Biochemist: The target is a bacterial ferritin-like domain-containing protein: MPENKIEEVDILNFALNLEYLEAEFYTYATTGKSITTFGVGARGGANGDNPANGGTTKGGAKVSFSKEESILHDIAAQIAADERAHVVLLRGALGSSAVAMPNIDLSALGFGFANQSDFLRAARILEDIGVTAYSGAAGMLRTPGIITAAAGLLGAEAEHAAAIRTHIARLKIETTAMDGVDLAPPPSGDARQVLSIKLSDGLIASRTAGEVLYLAFGGKAGAKQGGFFPTGLNGTIVSSTQAAAAEKVAA

The starting binder is a nanobody: QVQLQESGGGSVQAGGSLKLSCAASGRAFDLKIMGWFRQAPGQDREFVATITSDGGTNYADSVKGRFTISRDNAKNTGYLQMNSLKPEDTAVYYCAASRKYLGGFKDNFDYWGQGTQVTVSS

In silico complex, binder last:
């Protein structure tokens, strides 16, 4: 009988869904085009034998970056290239098991492309989701080569989050907390939270896959689709749970 | 604590224009984002457009270039100018608003209007 055990391949495919989203977000924001125009594969091998067609991405647009913020534009372009590389890395590691890109709606938040502030607000949400997703998944990985790759991916996501959050703090862009574990950057959050690092222990927060999908599906528990993924994810880990709750801090 | 009231709906021939209004009352002073959604019979509610309190706009691909969202923060009112209307635009249009930036789709807006009918005839 098949086991209901979550396998390393399932975790990597869960991450791949999120990397498609981030890659599409930043590539649209910086170029106005999908990752597929940059030669990034979006077709899958859902059963290992036949590639599935990739989904479509809607709701993206090229962001206008001001001349005064040329470094932000450069950072956004670098992150876009990094996120495309993350898709390629995960697809390569998964081989015939790589899932196809799902349908993606980049307008899920109702902002993200109209100007720099919208871009930074949306980017912060995606990066903090991605960082906490990799952190939450790390203990489920077993293969040394995969652990090393995931650590590199987590580190890259943390650098992206830090860069985005620094610009939010510097430009005094208001944001809203996503859930009980979200460490909103200043000015909306604590002045000490420029970086998404818990004051209690100096570590990033973690989210379970279900808590990640709660946010990615537009704030719905027990859902299999919504928000950024109007028809859901591809693969095995596809259901949201409840919003992440604040950790109880030891006295 | 925020009540939203749409107005400006009605019937128009294809190619025509309508302007919808959404008046926010109550504690409407800190709405981070206002939006318009629509629902045709037998269909799911569909995102149309949003506007942030600092004026950033986002549109569904199906309405880009034809619809313009705006807001007047002093009057706590949002607007949707709909030009070059098509029969496919026929729907009930709902105004929505939120005090937070996360949750730009139908289930995450804090406040919703009751809707106004727009009918576009061929």
């Amino acid at each position: 009988m098949p086991e209901n055990k979550i396998e390393e391949v399932d975790i990597l495919n869960f991450a791949l869904n999120l990397e498609y989203l981030e890659a599409e977000f930043y590539t649209y924001a910086t170029t106005g085009k999908s990752i597929t125009t940059f030669g990034v594969g979006a077709r899958g091998g859902a059963n290992g034998d036949n590639p599935a067609n990739g989904g479509t991405t809607k709701g993206g647009a090229k962001v206008s970056f001001s001349k005064e913020e040329s470094i932000l534009h450069d950072i956004a372009a670098q992150i876009a290239a990094d996120e495309r590389a993350h898709v390629v890395l995960l697809r390569g590691a998964l081989g015939s098991s790589a899932v196809a890109m799902p349908n993606i709606d980049l307008s899920a938040l109702g902002f993200g492309f109209a100007n720099q502030s919208d871009f930074l607000r949306a980017a912060r949400i995606l990066e903090d989701i991605g960082v906490t997703a990799y952190s939450g998944a790390a203990g489920m990985l077993r293969t040394p080569g995969i652990i090393t790759a995931a650590a590199g991916l987590l580190g890259a996501e943390a650098e992206h989050a830090a860069a985005i959050r620094t610009h939010i703090a510097r430009l005094k862009i208001e944001t809203t907390a996503m859930d009980g574990v979200d460490l909103a950057p200043p000015p909306s959050g604590d002045a000490r939270q420029v970086l998404s690092i818990k004051l209690s222990d100096g570590l990033i927060a973690s989210r379970t896959a279900g808590e990640v999908l709660y946010l990615a599906f537009g704030g719905k528990a027990g859902a299999k689709q919504g928000g950024f993924f109007p028809t859901g994810l591809n693969g095995t880990i596809v259901s949201s749970t409840q919003a992440a709750a604040a950790e109880k801090v030891a006295a | 604590q925020v009540q939203l009231q749409e107005s400006g709906g009605g019937s128009v021939q294809a190619g025509g224009s309508l302007k919808l209004s959404c008046a926010a009352s109550g504690r409407a002073f800190d709405l981070k984002i206002m939006g318009w959604f629509r629902q045709a019979p037998g269909q799911d509610r569909e995102f149309v457009a949003t506007i942030t309190s600092d004026g950033g706009t986002n549109y569904a691909d199906s309405v880009k270039g034809r619809f313009t969202i705006s807001r007047d923060n002093a009057k706590n009112t949002g607007y949707l100018q709909m030009n070059s209307l098509k029969p496919e635009d026929t729907a009930v249009y709902y105004c929505a608003a939120s005090r937070k930036y996360l949750g730009g789709f139908k289930d995450n807006f804090d406040y919703w209007g009751q809707g106004t009918q727009v009918t576009v005839s061929s």

How does it sit on the target?

Structural biologist: It has no reliable placement. All structures and outcomes here are computed predictions, untested by experiment. Numbering runs sequentially along each chain, without an antibody scheme.

Biochemist: The first trial is G103N+F105D, in the binder's CDR3 loop. How does it fare?

Structural biologist: It is computed to be unfavorable. A flexible glycine and an aromatic ring give way to polar side chains, but neither design has a dependable pose to explain the result.

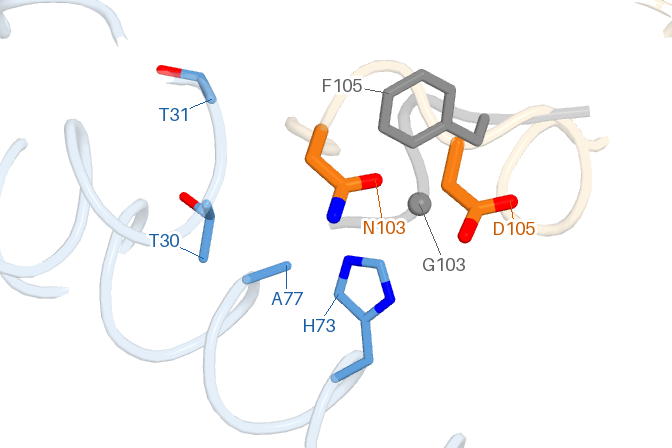
G103N+F105D near target T30, T31, H73 and A77, with the old binder overlaid on the new pose, old side chains gray, new ones orange and target residues blue. Each close-up shows one of several predicted models, with close polar atoms joined by dashes; the text follows the consensus of the predictions, so the two can differ.

Biochemist: What about G56R, in CDR2?

Structural biologist: That replacement is expected to hurt. It adds a long, positive side chain, and the binder remains unplaced.

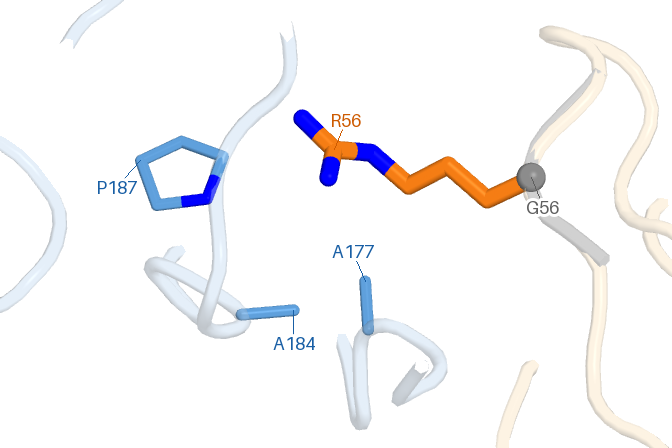
G56R near target A177, A184 and P187, with the old binder overlaid on the new pose.

Biochemist: And K32M+F105Y?

Structural biologist: The pair is predicted to diminish binding. CDR1 loses a charge and the CDR3 ring gains a hydroxyl, with no trustworthy contacts to show which matters.

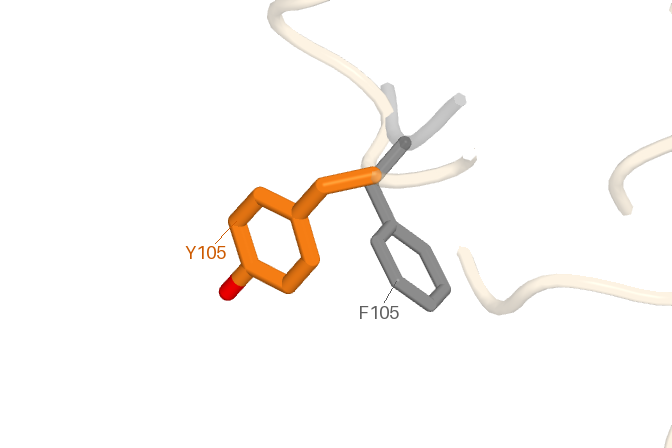
F105Y, with the old binder overlaid on the new pose.

Biochemist: What does T50Q+N108Q do?

Structural biologist: It is computed to be unfavorable. Longer polar side chains in CDR2 and CDR3 leave the placement unresolved.

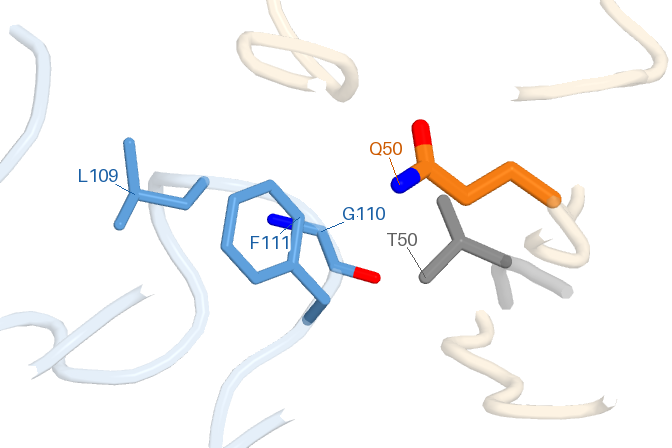
T50Q beside target L109, G110 and F111.

Biochemist: How about K32T+N108S?

Structural biologist: This is also expected to hurt. Smaller, hydroxyl-bearing side chains bring no clear pose, so the starting design remains the incumbent.

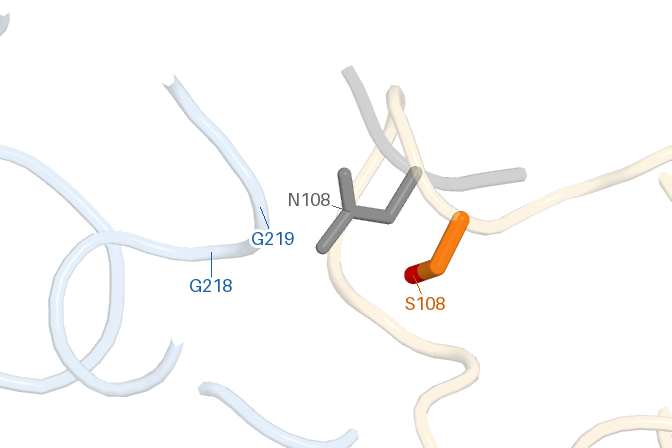
N108S beside target G218 and G219.

Biochemist: What happens with L102F+F105W, in CDR3?

Structural biologist: The pair is predicted to boost binding, and this design becomes the incumbent. A credible pose appears: binder F102 rests against target L109, I125, M178 and L215, while binder W105 meets target A108. Larger aromatic side chains plausibly suit this hydrophobic patch, though neither replacement can take the credit alone.

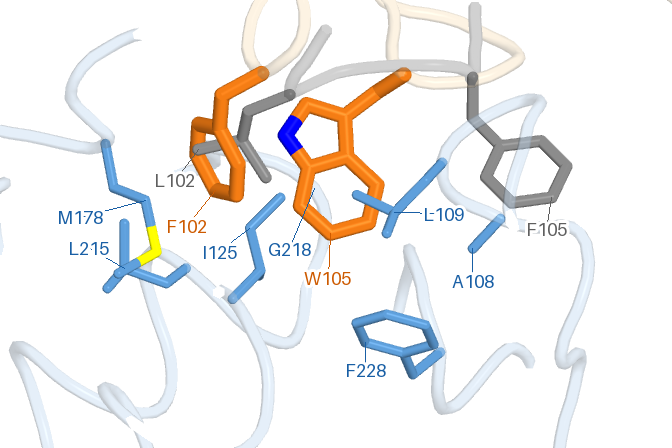
L102F+F105W among target A108, L109, I125, M178 and L215.

Biochemist: And Y101R, next door?

Structural biologist: It is expected to hurt badly. Binder Y101 lies against target F111, R121, E174 and T175, with a hydrogen bond to R121 and a backbone hydrogen bond to T176. Arginine removes the ring and would put a positive charge beside target R121, which may be why the pose becomes uncertain.

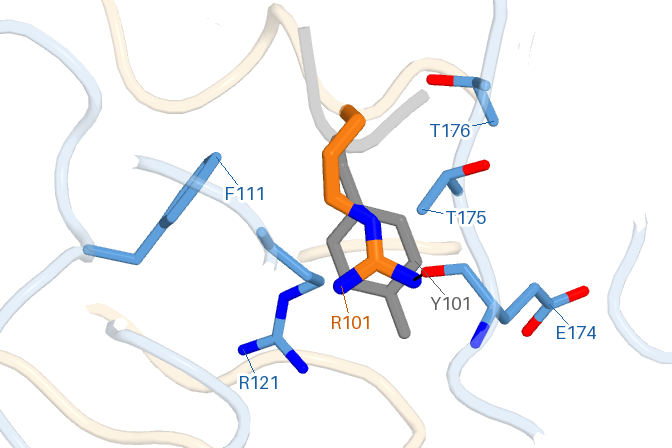
Y101R with target F111, R121, E174, T175 and T176.

Biochemist: What about K32H, in CDR1?

Structural biologist: That is computed to be strongly unfavorable. Binder K32 forms a salt bridge with target E174. Histidine, shorter and mostly neutral, probably cannot maintain it, and the binder loses its defined placement.

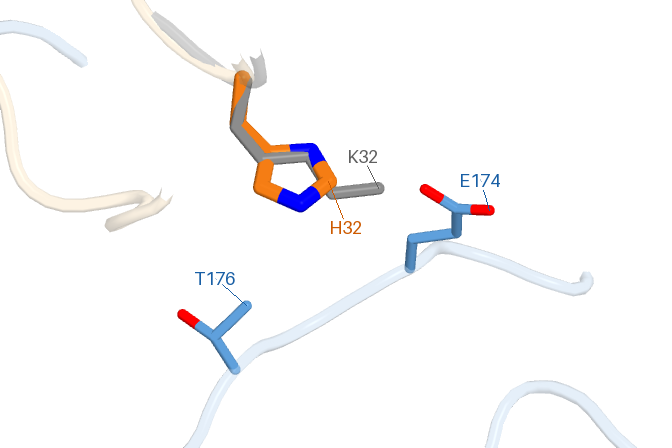
K32H near target E174 and T176, overlaid on the earlier design's pose.

Biochemist: How does F102T+D107P fare?

Structural biologist: It is predicted to diminish binding sharply, leaving no reliable pose. Threonine removes the binder's ring from the hydrophobic patch, while proline removes binder D107's salt bridge to target K220 and constrains CDR3. Either could be responsible.

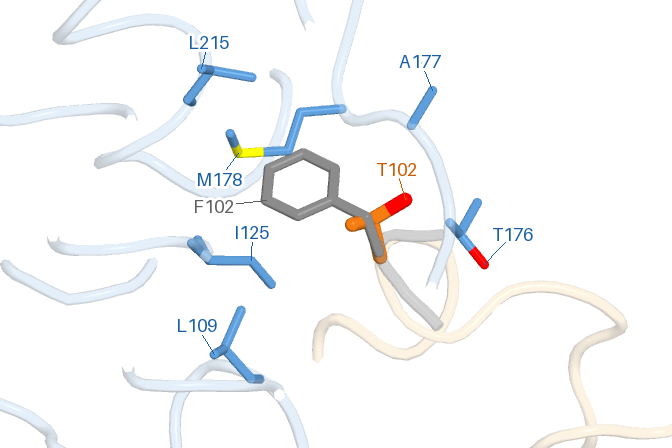
F102T with target L109, I125, M178 and L215.

Biochemist: And R99L, near the start of CDR3?

Structural biologist: This replacement is expected to help, and it joins the incumbent. Arginine and leucine both merely graze target T176, so the contacts do not explain the gain.

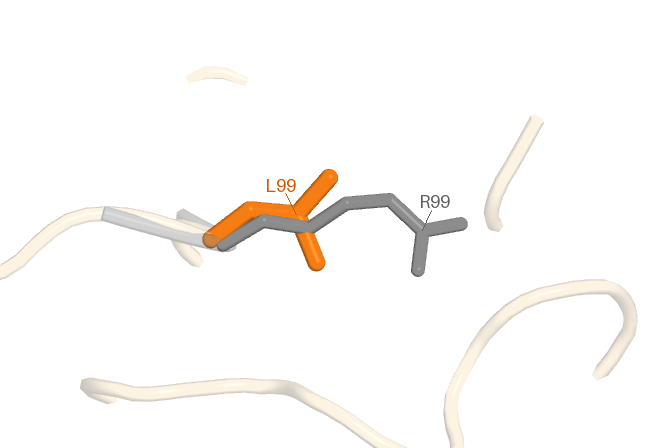
R99L on the binder.

Biochemist: What comes of Y101V+N108R?

Structural biologist: It is computed to be very unfavorable, and the placement becomes doubtful. Valine probably cannot cover target F111 and R121 as the ring does. Binder N108 only brushes target G218, but a bulky arginine there could also contribute.

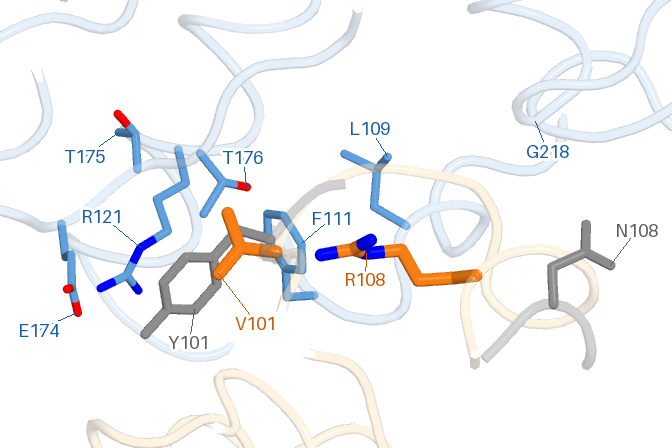
Y101V+N108R near target F111, R121, E174 and G218, overlaid on the earlier design's pose.

Biochemist: What about I33G+T52I, across CDR1 and CDR2?

Structural biologist: Together they are expected to hurt considerably. Binder I33 and T52 both lean on target F111, and the variant has no dependable pose. Glycine removes one supporting side chain and isoleucine may crowd the other spot, but their effects cannot be separated.

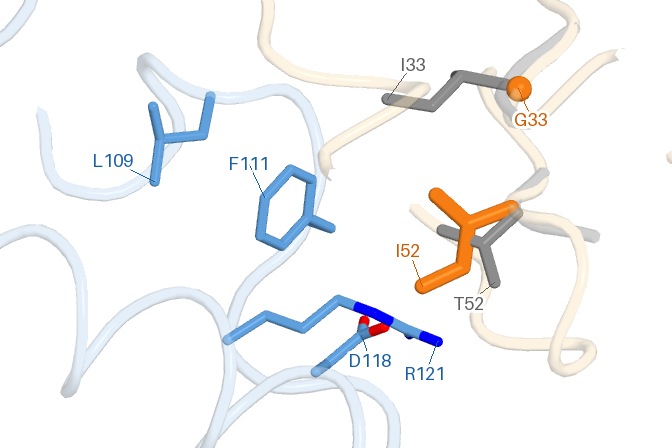
I33G+T52I near target L109, F111, D118 and R121, overlaid on the earlier design's pose.

Biochemist: And T57M+Y101F?

Structural biologist: That combination is computed to be favorable, and both replacements enter the incumbent. Binder F101 keeps the tyrosine's contacts with target F111, R121, E174 and T175 and the backbone hydrogen bond to T176, so the hydroxyl seems dispensable. In CDR2, M57 just skims target A114, as threonine does.

Elsewhere, binder W105 gains contact with target L109, and binder K106 settles against target A108 with a hydrogen bond between their backbones. A similar bond between binder G104 and target G218 disappears. This adjustment may underlie the gain, but neither replacement is isolated.

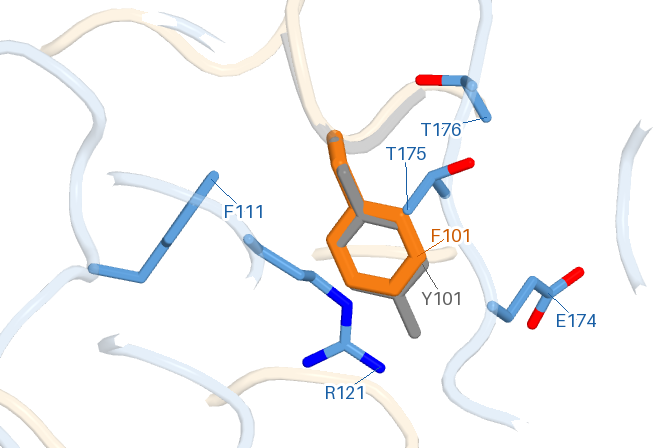
Y101F with target F111, R121, E174, T175 and T176.

Biochemist: What does F101Y+F102T do?

Structural biologist: It is predicted to diminish binding greatly, although a pose survives. Tyrosine at binder position 101 keeps the same contacts. Binder T102 still touches target I125 and M178 but loses L215 and the backbone hydrogen bond to T176, while binder W105 loses target G227. That suggests the missing ring at 102 is the main cost, without proving it.

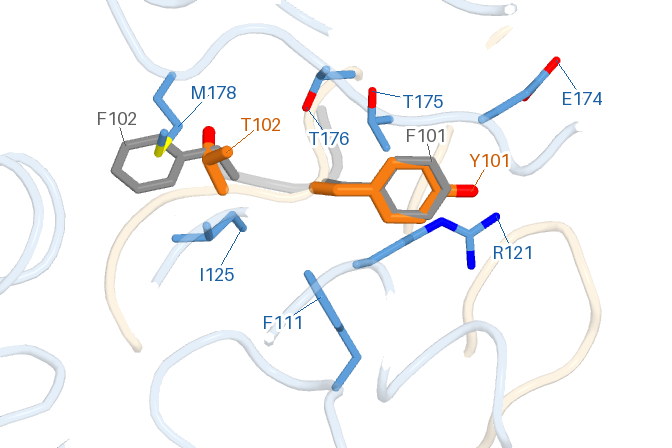
F101Y+F102T with target F111, R121, I125, T176 and M178.

Biochemist: How about D30I+D54N?

Structural biologist: It is expected to hurt severely, with no convincing pose left. Binder D30, in CDR1, sits near target E174, and binder D54, in CDR2, near target D118, so neutralizing them might ease repulsion. However, D54 also forms a salt bridge with target R121, whose loss may outweigh any relief.

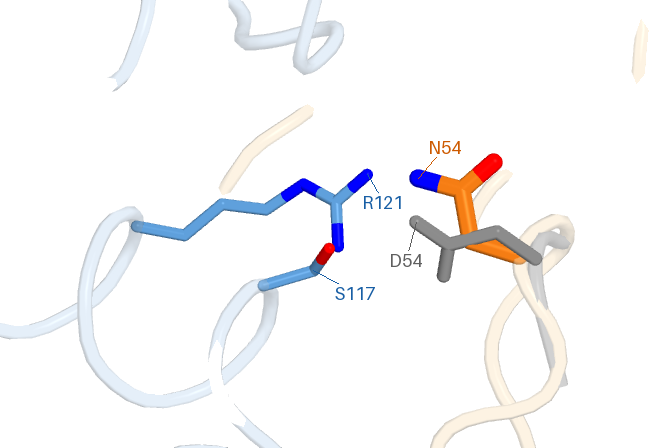
D54N near target S117 and R121, overlaid on the earlier design's pose.

Biochemist: And D54E+F101Y?

Structural biologist: This pair is computed to be highly unfavorable, and the pose becomes unreliable. Both binder positions contact target R121 in the incumbent. The charge and the ring are retained, so perhaps a longer acid and an added hydroxyl fit poorly around that arginine.

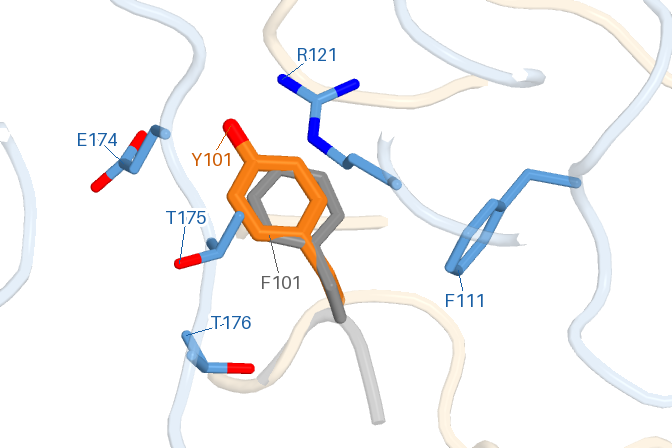
F101Y near target F111, R121 and E174, overlaid on the earlier design's pose.

Biochemist: What about G104E, in CDR3?

Structural biologist: It is predicted to diminish binding substantially. Binder G104 lightly touches target L109 and G110, and with glutamate the placement is uncertain. The loop may need glycine's flexibility or lack room for a charged side chain.

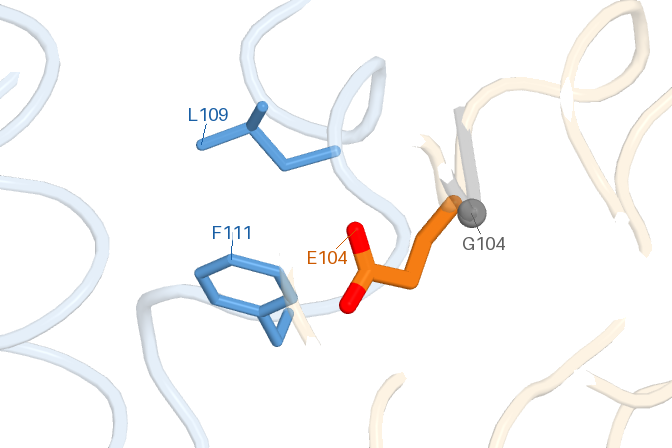
G104E beside target L109 and F111.

Biochemist: Which design comes out best overall?

Structural biologist: The one carrying T57M+R99L+Y101F+L102F+F105W. Together these are predicted to boost binding greatly over the start, with moderate confidence in the interface. Its sequence is: QVQLQESGGGSVQAGGSLKLSCAASGRAFDLKIMGWFRQAPGQDREFVATITSDGGMNYADSVKGRFTISRDNAKNTGYLQMNSLKPEDTAVYYCAASLKFFGGWKDNFDYWGQGTQVTVSS

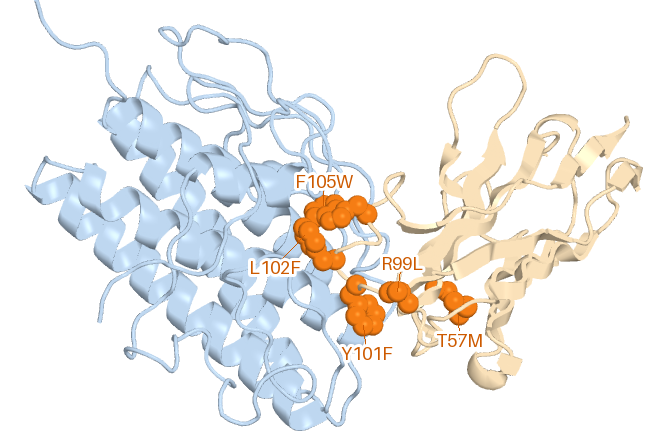
The final complex, with the target pale blue, the binder pale orange and side chains that differ from the start as orange spheres.

Biochemist: So what does this target want from a binder?

Structural biologist: The predictions favor an aromatic CDR3. Binder F101 lies against target F111 and R121, and binder F102 covers target I125, M178 and L215, both making backbone hydrogen bonds to target T176. Binder W105 spreads over target A108, L109, L215 and F228, while binder I33 and T52 support target F111.

Around that core, they favor complementary charges: binder K32 with target E174, binder D54 with target R121, and binder K106 with target D105. Polar binder residues add hydrogen bonds to the target backbone, T50 and N58 at G110, and N108 at G218. Leucine is preferred to arginine at binder position 99, for unclear reasons.

On the binder, the predictions argue against trading the rings at 101 and 102 for the nonaromatic side chains tried, disturbing the salt bridges even with similar residues, or putting a long, charged side chain in place of G104.